Target, a DUF1990 domain-containing protein from Acidobacteriota: MFRFLKPSAAAIETTIAAARSLPASTPALLTLLDGPIAPQPPRGFVHDVRCTELGRGREIFERARTALSAWVPFDLGWVRVANPDVPVRAGSIVAVQAHTLGLWSLNLSRITETVDTPQLFGFIYATTRLHVEMGRERFLLVYDPATESVTYLLEAISRPRHPLAMLGYPFARLMQHRFAIESHLRLRAVVNGE

Starting binder, a nanobody (VHH) of 126 residues: QVQLVESGGGLVQAGGSLRLSCAASGRTFSRYDMGWFRQAQGKEREFVATIMRPASYTYYTNSVKGRFTISRDDATNTVYLQMNSLKPEDTAIYYCAAVRSDDGRLKKNPGEYDYWGQGTQVTVSS

The predicted pose of the binder on its target:
Amino acid sequence: MFRFLKPSAAAIETTIAAARSLPASTPALLTLLDGPIAPQPPRGFVHDVRCTELGRGREIFERARTALSAWVPFDLGWVRVANPDVPVRAGSIVAVQAHTLGLWSLNLSRITETVDTPQLFGFIYATTRLHVEMGRERFLLVYDPATESVTYLLEAISRPRHPLAMLGYPFARLMQHRFAIESHLRLRAVVNGE
Amino acid sequence: QVQLVESGGGLVQAGGSLRLSCAASGRTFSRYDMGWFRQAQGKEREFVATIMRPASYTYYTNSVKGRFTISRDDATNTVYLQMNSLKPEDTAIYYCAAVRSDDGRLKKNPGEYDYWGQGTQVTVSS
């Protein structure tokens, strides 16, 4: 949804409640069990991947795991999770609010998969029909015991759904890239105590 | 600077396999994303596969998914393309390409790659 006025807390709560009965509205395009290999997107979808190193060591991985669970990658000023107490758990509805070019959007996605092992932590969420885009996004932390490298993978397969998102798609693409860049920088800063 | 040399091309029957190699010289693999592209006669150079740093994330074009595997060996500074179940439409010159992995973004377009090998011919007969 796009709006010129910031949604009220009551409007956000009503929207989240309505989304709880909604299925994921996209094909299963990503899985966490594919590791760093992503599937090919279907026709009409774009595929975006950004993968950077956060640091090294078990402690960095555990800090990153905690930060991701607290939605730190979304804490960007122009983006936030409107229901930040939502757990990283299959079935959870994540409400992502963004403010760009004087427009407010509130986008509801359902977490479809999670992983939580000593080497992997993350989730996939898929858009509901209460999202201006159609697609899936994977947020994955990877710890390599051999190198002790800790990496953050942000991977999306999406297409626009809302007519305004279709009309402004070049700008939407720029904002998707901005989100990916700032998400990586924010998470790296937090896990390294900056 | 990175220099790239492909090898392993040749003539193969449909359904067969080939393994392409790309030896990189200069810096270590740890700072470069590596890709394979191909160009059939009369066509534009098209993306085949890429392998990224740091997590060795791989991506394939739809027509080769499940048949081709890209891999890298940091000890020998070499990237590979294992091509199985080859089809006549896989006939092309195959190029190895490299770009510094500065921003962590997946790169799929030829114009995004800075270094290129000379190419190796793969011909798949029916």
């Amino acid at each position: 949804m796009f709006r010129f006025l910031k949604p009220s807390a009551a409007a956000i709560e009503t929207t989240i409640a309505a989304a709880r009965s909604l299925p994921a509205s996209t094909p299963a395009l990503l899985t966490l069990l594919d590791g760093p290999i992503a599937p090919q997107p279907p026709r009409g979808f774009v595929h975006d991947v950004r993968c950077t190193e956060l640091g090294r060591g078990r402690e960095i991985f555990e800090r990153a795991r905690t930060a991701l669970s607290a939605w730190v990658p979304f804490d960007l000023g122009w983006v936030r999770v409107a229901n930040p107490d939502v757990p990283v758990r299959a079935g959870s509805i994540v409400a992502v609010q963004a403010h760009t070019l004087g427009l407010w959007s509130l986008n509801l996605s359902r977490i479809t998969e999670t992983v939580d092992t000593p080497q992997l932590f993350g989730f996939i969420y898929a858009t509901t029909r209460l999202h201006v885009e159609m697609g899936r996004e994977r947020f994955l932390l990877v710890y390599d015991p051999a190198t002790e490298s800790v990496t953050y993978l942000l991977e999306a397969i999406s297409r626009p759904r809302h007519p305004l998102a279709m009309l402004g798609y070049p700008f939407a693409r720029l904002m998707q890239h901005r989100f990916a860049i700032e998400s990586h920088l924010r998470l790296r800063a937090v896990v390294n105590g900056e | 600077q990175v220099q790239l040399v492909e090898s392993g091309g040749g003539l193969v029957q449909a359904g067969g396999s080939l393994r392409l190699s790309c030896a990189a010289s200069g810096r270590t693999f740890s700072r470069y994303d590596m890709g394979w592209f191909r160009q059939a006669q009369g066509k534009e150079r098209e993306f085949v596969a890429t392998i990224m740093r740091p997590a060795s994330y791989t991506y394939y074009t739809n027509s080769v998914k499940g048949r081709f595997t890209i891999s890298r060996d940091d000890a020998t500074n070499t990237v590979y393309l294992q091509m199985n179940s080859l089809k006549p439409e896989d006939t092309a010159i195959y190029y190895c390409a490299a770009v510094r992995s500065d921003d962590g973004r997946l790169k799929k377009n030829p114009g995004e790659y800075d270094y290129w090998g000379q190419g190796t011919q793969v011909t798949v007969s029916s």

The site centred on the target strand running from H47 to E53, with neighbouring strands on one side and a loop carrying I37, P39 and Q40 nearby. The binder's CDR3 paired with that strand through backbone hydrogen bonds. Its CDR2 laid P54, Y57 and Y59 against the target, while framework residues N62 and K65 met the loop.

All structures and binding effects described here were computed, and none was measured. Each design carried one binder mutation and was compared with the incumbent, the best design up to that point. Residues are numbered sequentially along each chain, not by an antibody scheme.

## Design 1: L106S

Within the binder's CDR3, the L106S mutation sharply decreased predicted affinity for the target. L106 had both packed against the target's V49 and formed a backbone hydrogen bond with it. With serine, no reliable binding geometry emerged. A small polar side chain cannot cover a valine as leucine does, so the loss of that fit probably mattered. The starting design remained the incumbent.

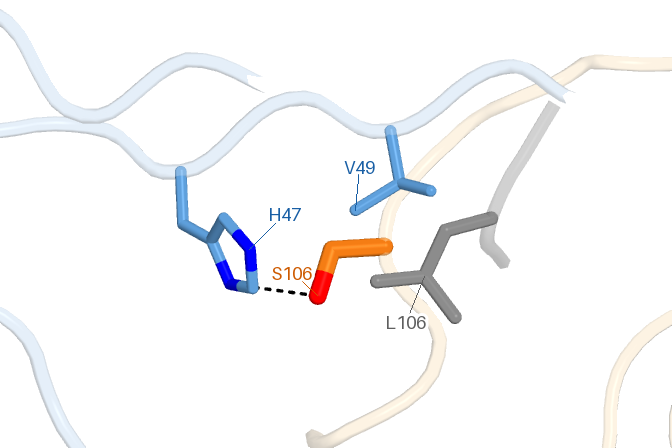
L106S beside the target's H47 and V49, with the old side chain gray, the new one orange and target residues blue. These views use one predicted model apiece and draw its polar contacts as dashes; the text counts only contacts that most of the models share.

## Design 2: Y59H

For the Y59H variant, predicted affinity fell relative to the incumbent. Y59, in CDR2, had rested against the target's H47. Histidine offered a smaller, more polar ring, but the variant could not be placed on the target with confidence, leaving no new contacts to explain the decline. Tyrosine stayed.

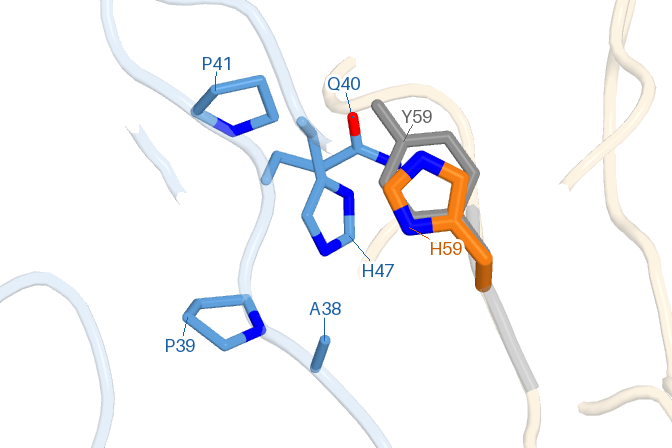
Y59H laid onto the earlier design's pose, near the target's A38, P39, Q40 and H47.

## Design 3: Y59E

Next came Y59E, which made little difference to modelled binding. Where tyrosine had packed on the target's H47, glutamate only grazed P36, A38 and H47. Meanwhile the binder's K65 gained a hydrogen bond to the backbone of the target's A38, which may have offset the lost packing. The mutation was not kept.

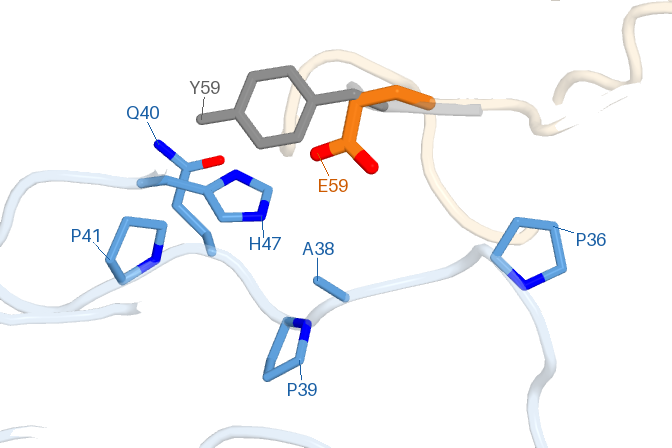
Y59E among the target's P36, A38, P39 and H47.

## Design 4: D103L

The D103L variant's computed affinity appeared about the same as the incumbent's. This CDR3 position hydrogen-bonded to the target's R50 through its backbone, and leucine preserved that bond, suggesting that the negative charge was dispensable. The binder's Y57, Y59 and K65 picked up packing on the target's C51, A38 and I37, respectively, without a net benefit. Aspartate was retained.

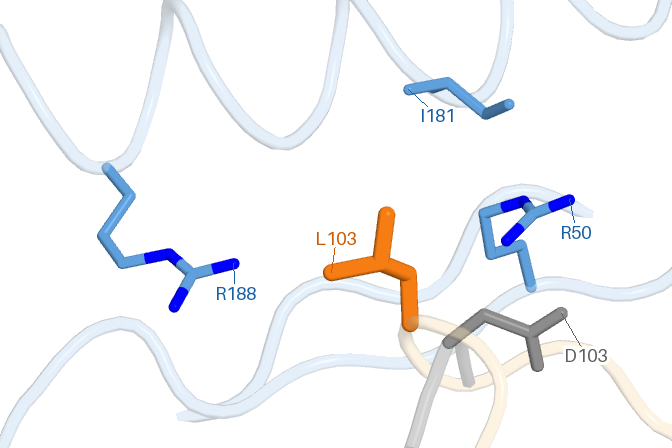
D103L with the target's R50, I181 and R188.

## Design 5: L106F

The L106F variant's predicted grip on the target was far looser than before. Phenylalanine preserved the hydrophobic character with which leucine had met the target's V49, yet no dependable pose was found. Taken with the serine result, this suggested that the position needed leucine's size and branched shape, and that a nonpolar surface alone was insufficient. Leucine stayed.

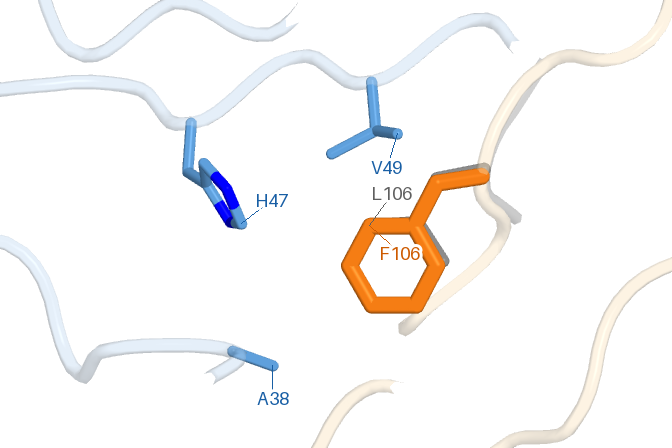
L106F near the target's A38, H47 and V49.

## Design 6: T58W

Within CDR2, the T58W mutation left predicted affinity essentially unaltered. Neither threonine nor tryptophan made lasting contact with the target. The large indole ring apparently found nothing to bury itself against in this pose, and the incumbent stood.

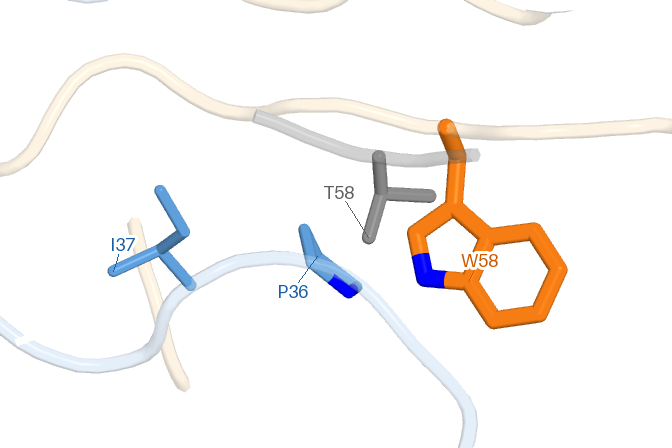
T58W near the target's P36 and I37.

## Design 7: M52F

For the M52F variant, modelled affinity stayed about level. The CDR2 methionine had no persistent target contact, and phenylalanine merely brushed the target's V49 and C51. The binder's Y59 gained packing on the target's P36, while its Y57 lost packing on V49. These small shifts seemed to cancel, and methionine was retained.

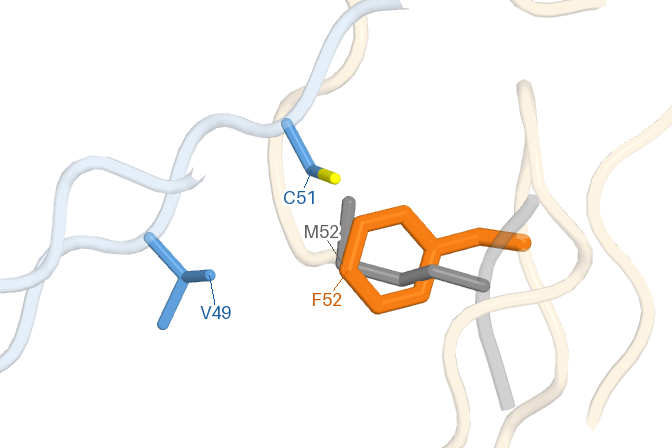
M52F beside the target's V49 and C51.

## Design 8: Y57F

Next came Y57F, which helped predicted binding. In CDR2, tyrosine had packed on the target's I37, V49 and E155 and hydrogen-bonded to H47 and E155. Phenylalanine gave up those bonds and settled against C51, L140, V142 and L153, while the binder's M52 came to pack on V49.

A hydroxyl is costly to bury without a partner, so removing it plausibly freed the ring to occupy this nonpolar patch on the target's strands. The Y57F design became the incumbent.

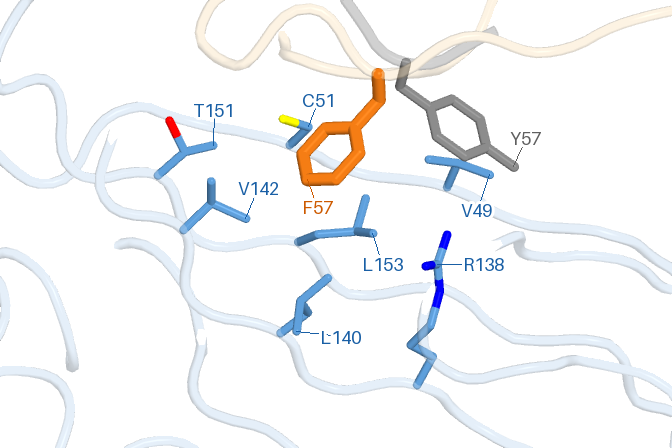
Y57F with the target's V49, C51, L140, V142 and L153.

## Design 9: Y59K

The Y59K variant's computed affinity appeared far lower than the incumbent's. With F57 in place, the binder's Y59 had packed on the target's P36, H47, V49 and E155 and hydrogen-bonded to E155. Lysine might in principle have paired with that glutamate, but no credible pose resulted. A flexible, charged chain was presumably a poor substitute for the now well-seated ring. Tyrosine stayed.

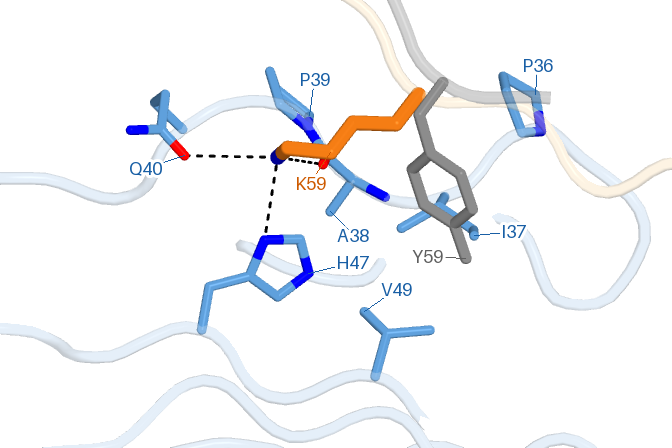
Y59K near the target's P36, P39, H47 and V49.

## Design 10: G104S

The G104S variant's predicted hold on the target was looser than before. Serine kept the backbone hydrogen bond between this CDR3 position and the target's C51, and added a side-chain bond to the C51 backbone. However, the binder's F57 lost its packing on the target's L140. Even a small side chain may have crowded the strand pairing enough to disturb CDR2. Glycine was retained.

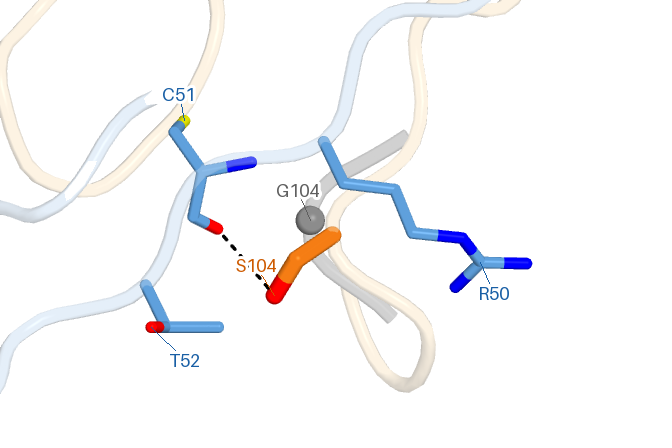
G104S against the target's R50, C51 and T52.

## Design 11: P54L

Within CDR2, the P54L mutation increased predicted affinity. Proline had packed on the target's C51, T52, E53 and T151, whereas leucine engaged only C51 and T52. The gains lay nearby: the binder's R53 formed a salt bridge with the target's E53, and its M52 moved from the target's V49 to C51.

Releasing proline's backbone constraint while keeping a nonpolar side chain may have let the loop settle more favorably. The new incumbent carried Y57F+P54L.

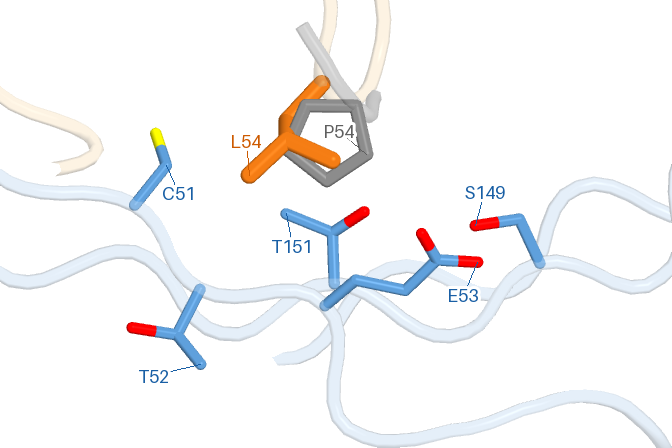
P54L with the target's C51, T52, E53 and T151.

## Design 12: F57L

For the F57L variant, modelled affinity fell. In the incumbent, phenylalanine spanned the target's I37, C51, L140, V142 and L153, but leucine reached only I37 and L153. The smaller side chain evidently left part of the nonpolar patch uncovered, and phenylalanine stayed.

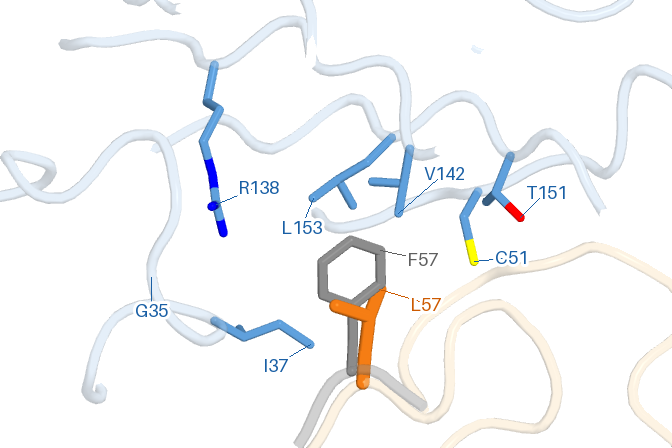
F57L among the target's I37, C51, V142 and L153.

## Design 13: T58W

T58W was then tried on the Y57F+P54L background, where it hurt predicted binding. Here T58 had a backbone hydrogen bond with the target's I37, which tryptophan exchanged for packing on P36. The binder's F57 also met the target's P36, and its Y59 bonded to the Q40 backbone.

Against these gains, the binder lost the R53 salt bridge, A55's packing on the target's T151 and F57's on L140. Bulk that had been harmless away from the target seemed disruptive once this position touched it. Threonine was retained.

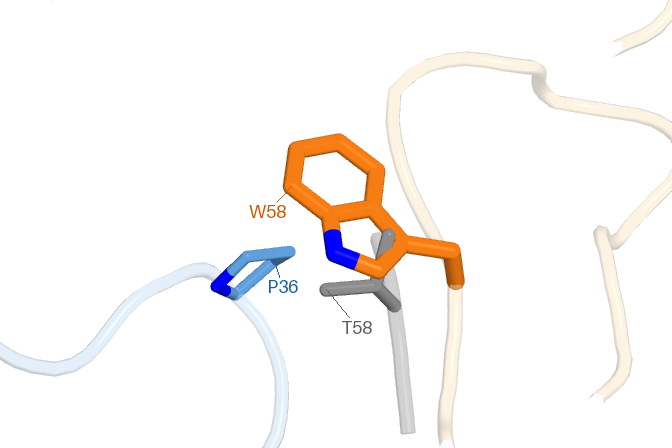
T58W beside the target's P36.

## Design 14: Y59S

The Y59S variant's computed affinity appeared lower than the incumbent's. Tyrosine now lay across the target's I37, A38, P39 and H47. Serine kept only the I37 packing and added a hydrogen bond to the A38 backbone. The binder's N62 slid from the target's Q40 to P39, and its F57 left L140. The new bond apparently could not replace the ring's broad contact, so tyrosine stayed.

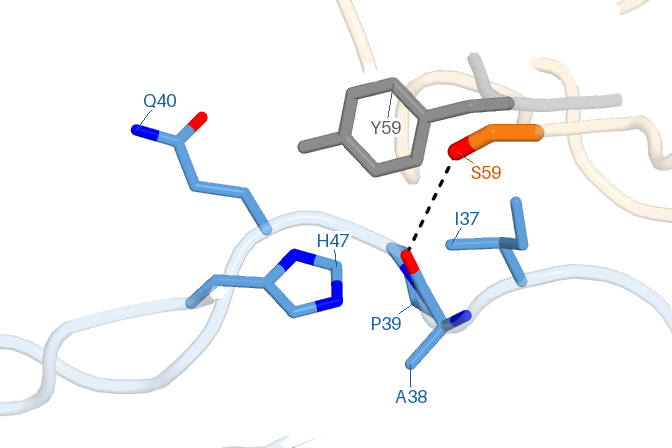
Y59S with the target's I37, A38, P39 and H47.

## Design 15: Y59Q

The Y59Q variant's predicted grip was looser than before. Glutamine packed on the target's I37 and hydrogen-bonded to both H47 and the A38 backbone. It gave up tyrosine's packing on A38, P39 and H47, and the binder's R53 lost its salt bridge. Exposed hydrogen bonds compete with water, which may be why they again failed to compensate. The incumbent stood.

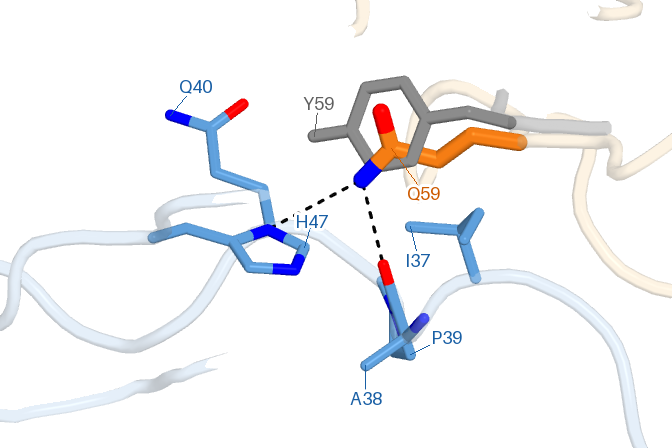
Y59Q with the target's I37, A38, P39 and H47.

## Design 16: D103N

Within CDR3, the D103N mutation decreased modelled affinity. Aspartate's backbone hydrogen bond to the target's R50 disappeared, and asparagine only skimmed R50 and C51, although the binder's Y59 gained a bond to the target's Q40 backbone. Since leucine had been tolerated earlier with the R50 bond intact, losing that bond was a likelier cause than losing the charge. The contacts did not reveal why it broke. Aspartate stayed.

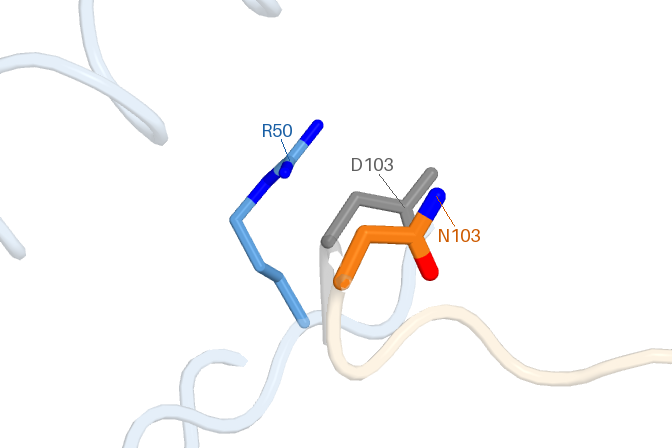
D103N beside the target's R50.

## Design 17: R105W

For the R105W variant, predicted affinity rose. The CDR3 arginine had packed on the target's R50, placing like charges close together. Tryptophan removed that repulsion, kept the R50 packing, and extended to V49 and to H177, A180 and I181 on a target helix.

The pose shifted as well. The binder's Y59 regained the target's P36, V49 and the hydrogen bond to E155, while the R53 salt bridge and the contacts of F57 and T58 with the target's I37 were lost. Charge relief and broader burial probably outweighed those losses, though their shares could not be separated. The incumbent became Y57F+P54L+R105W.

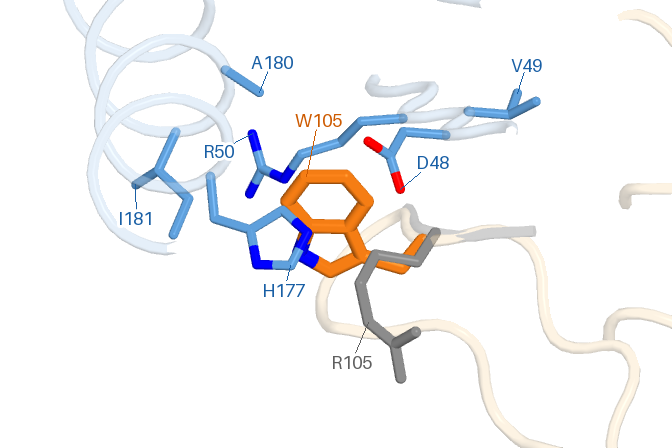
R105W with the target's V49, R50, H177, A180 and I181.

## Design 18: L54K

Next came L54K, which severely hurt predicted binding. Leucine had packed on the target's C51, T52 and E53, whereas lysine touched only T151 and formed no salt bridge with E53. The binder's A55, F57 and Y59 lost the target's V142, L140 and P36, respectively. New packing of Y59 on the target's I37 and P39, and of L106 on I37, did not compensate. A charged side chain here seemed to unseat CDR2, and leucine was retained.

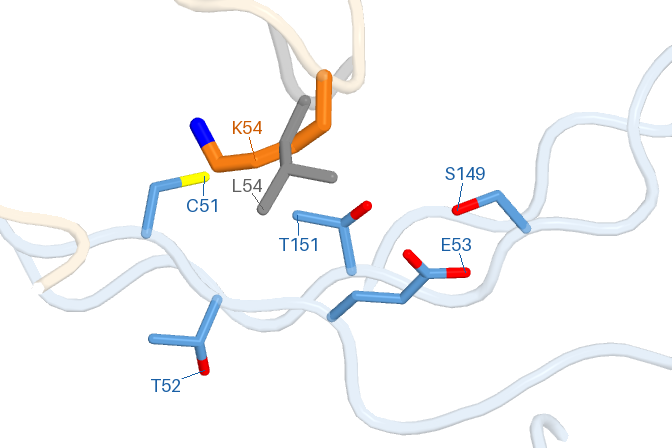
L54K with the target's C51, T52, E53 and T151.

## The final design

The best design overall carried Y57F+P54L+R105W. It had a confidently modelled interface and was predicted to bind far better than the starting nanobody.

Final sequence: QVQLVESGGGLVQAGGSLRLSCAASGRTFSRYDMGWFRQAQGKEREFVATIMRLASFTYYTNSVKGRFTISRDDATNTVYLQMNSLKPEDTAIYYCAAVRSDDGWLKKNPGEYDYWGQGTQVTVSS

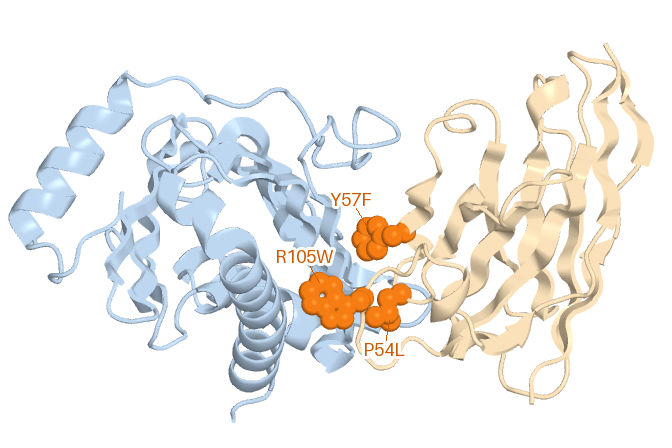
The whole final complex, with the target pale blue, the binder pale orange and the side chains that differ from the start shown as orange spheres.

The predictions favored a binder that paired its backbone with the target's V49 to C51 segment and covered the surrounding surface with well-fitted, largely nonpolar side chains. In CDR3, that meant a preserved backbone bond from position 103 to the target's R50, glycine at 104 opposite C51, and leucine at 106 against V49. At 105, tryptophan reaching the target's helix was preferred to arginine beside R50.

In CDR2, the predictions favored leucine at 54 along the target's C51 to E53, and phenylalanine at 57 on the patch formed by C51, L140, V142 and L153. Tyrosine at 59, against the target's H47 and E155, was never bettered; only glutamate matched it, and only in the starting background.

The changes to avoid, by these computations, were serine or phenylalanine at 106, lysine at 54 or 59, serine at 104, asparagine at 103, a smaller side chain at 57, and bulk at 58 when it lay against the target. Histidine, serine and glutamine at 59 were also disfavored. Additional hydrogen bonds did not pay when they came at the expense of packing.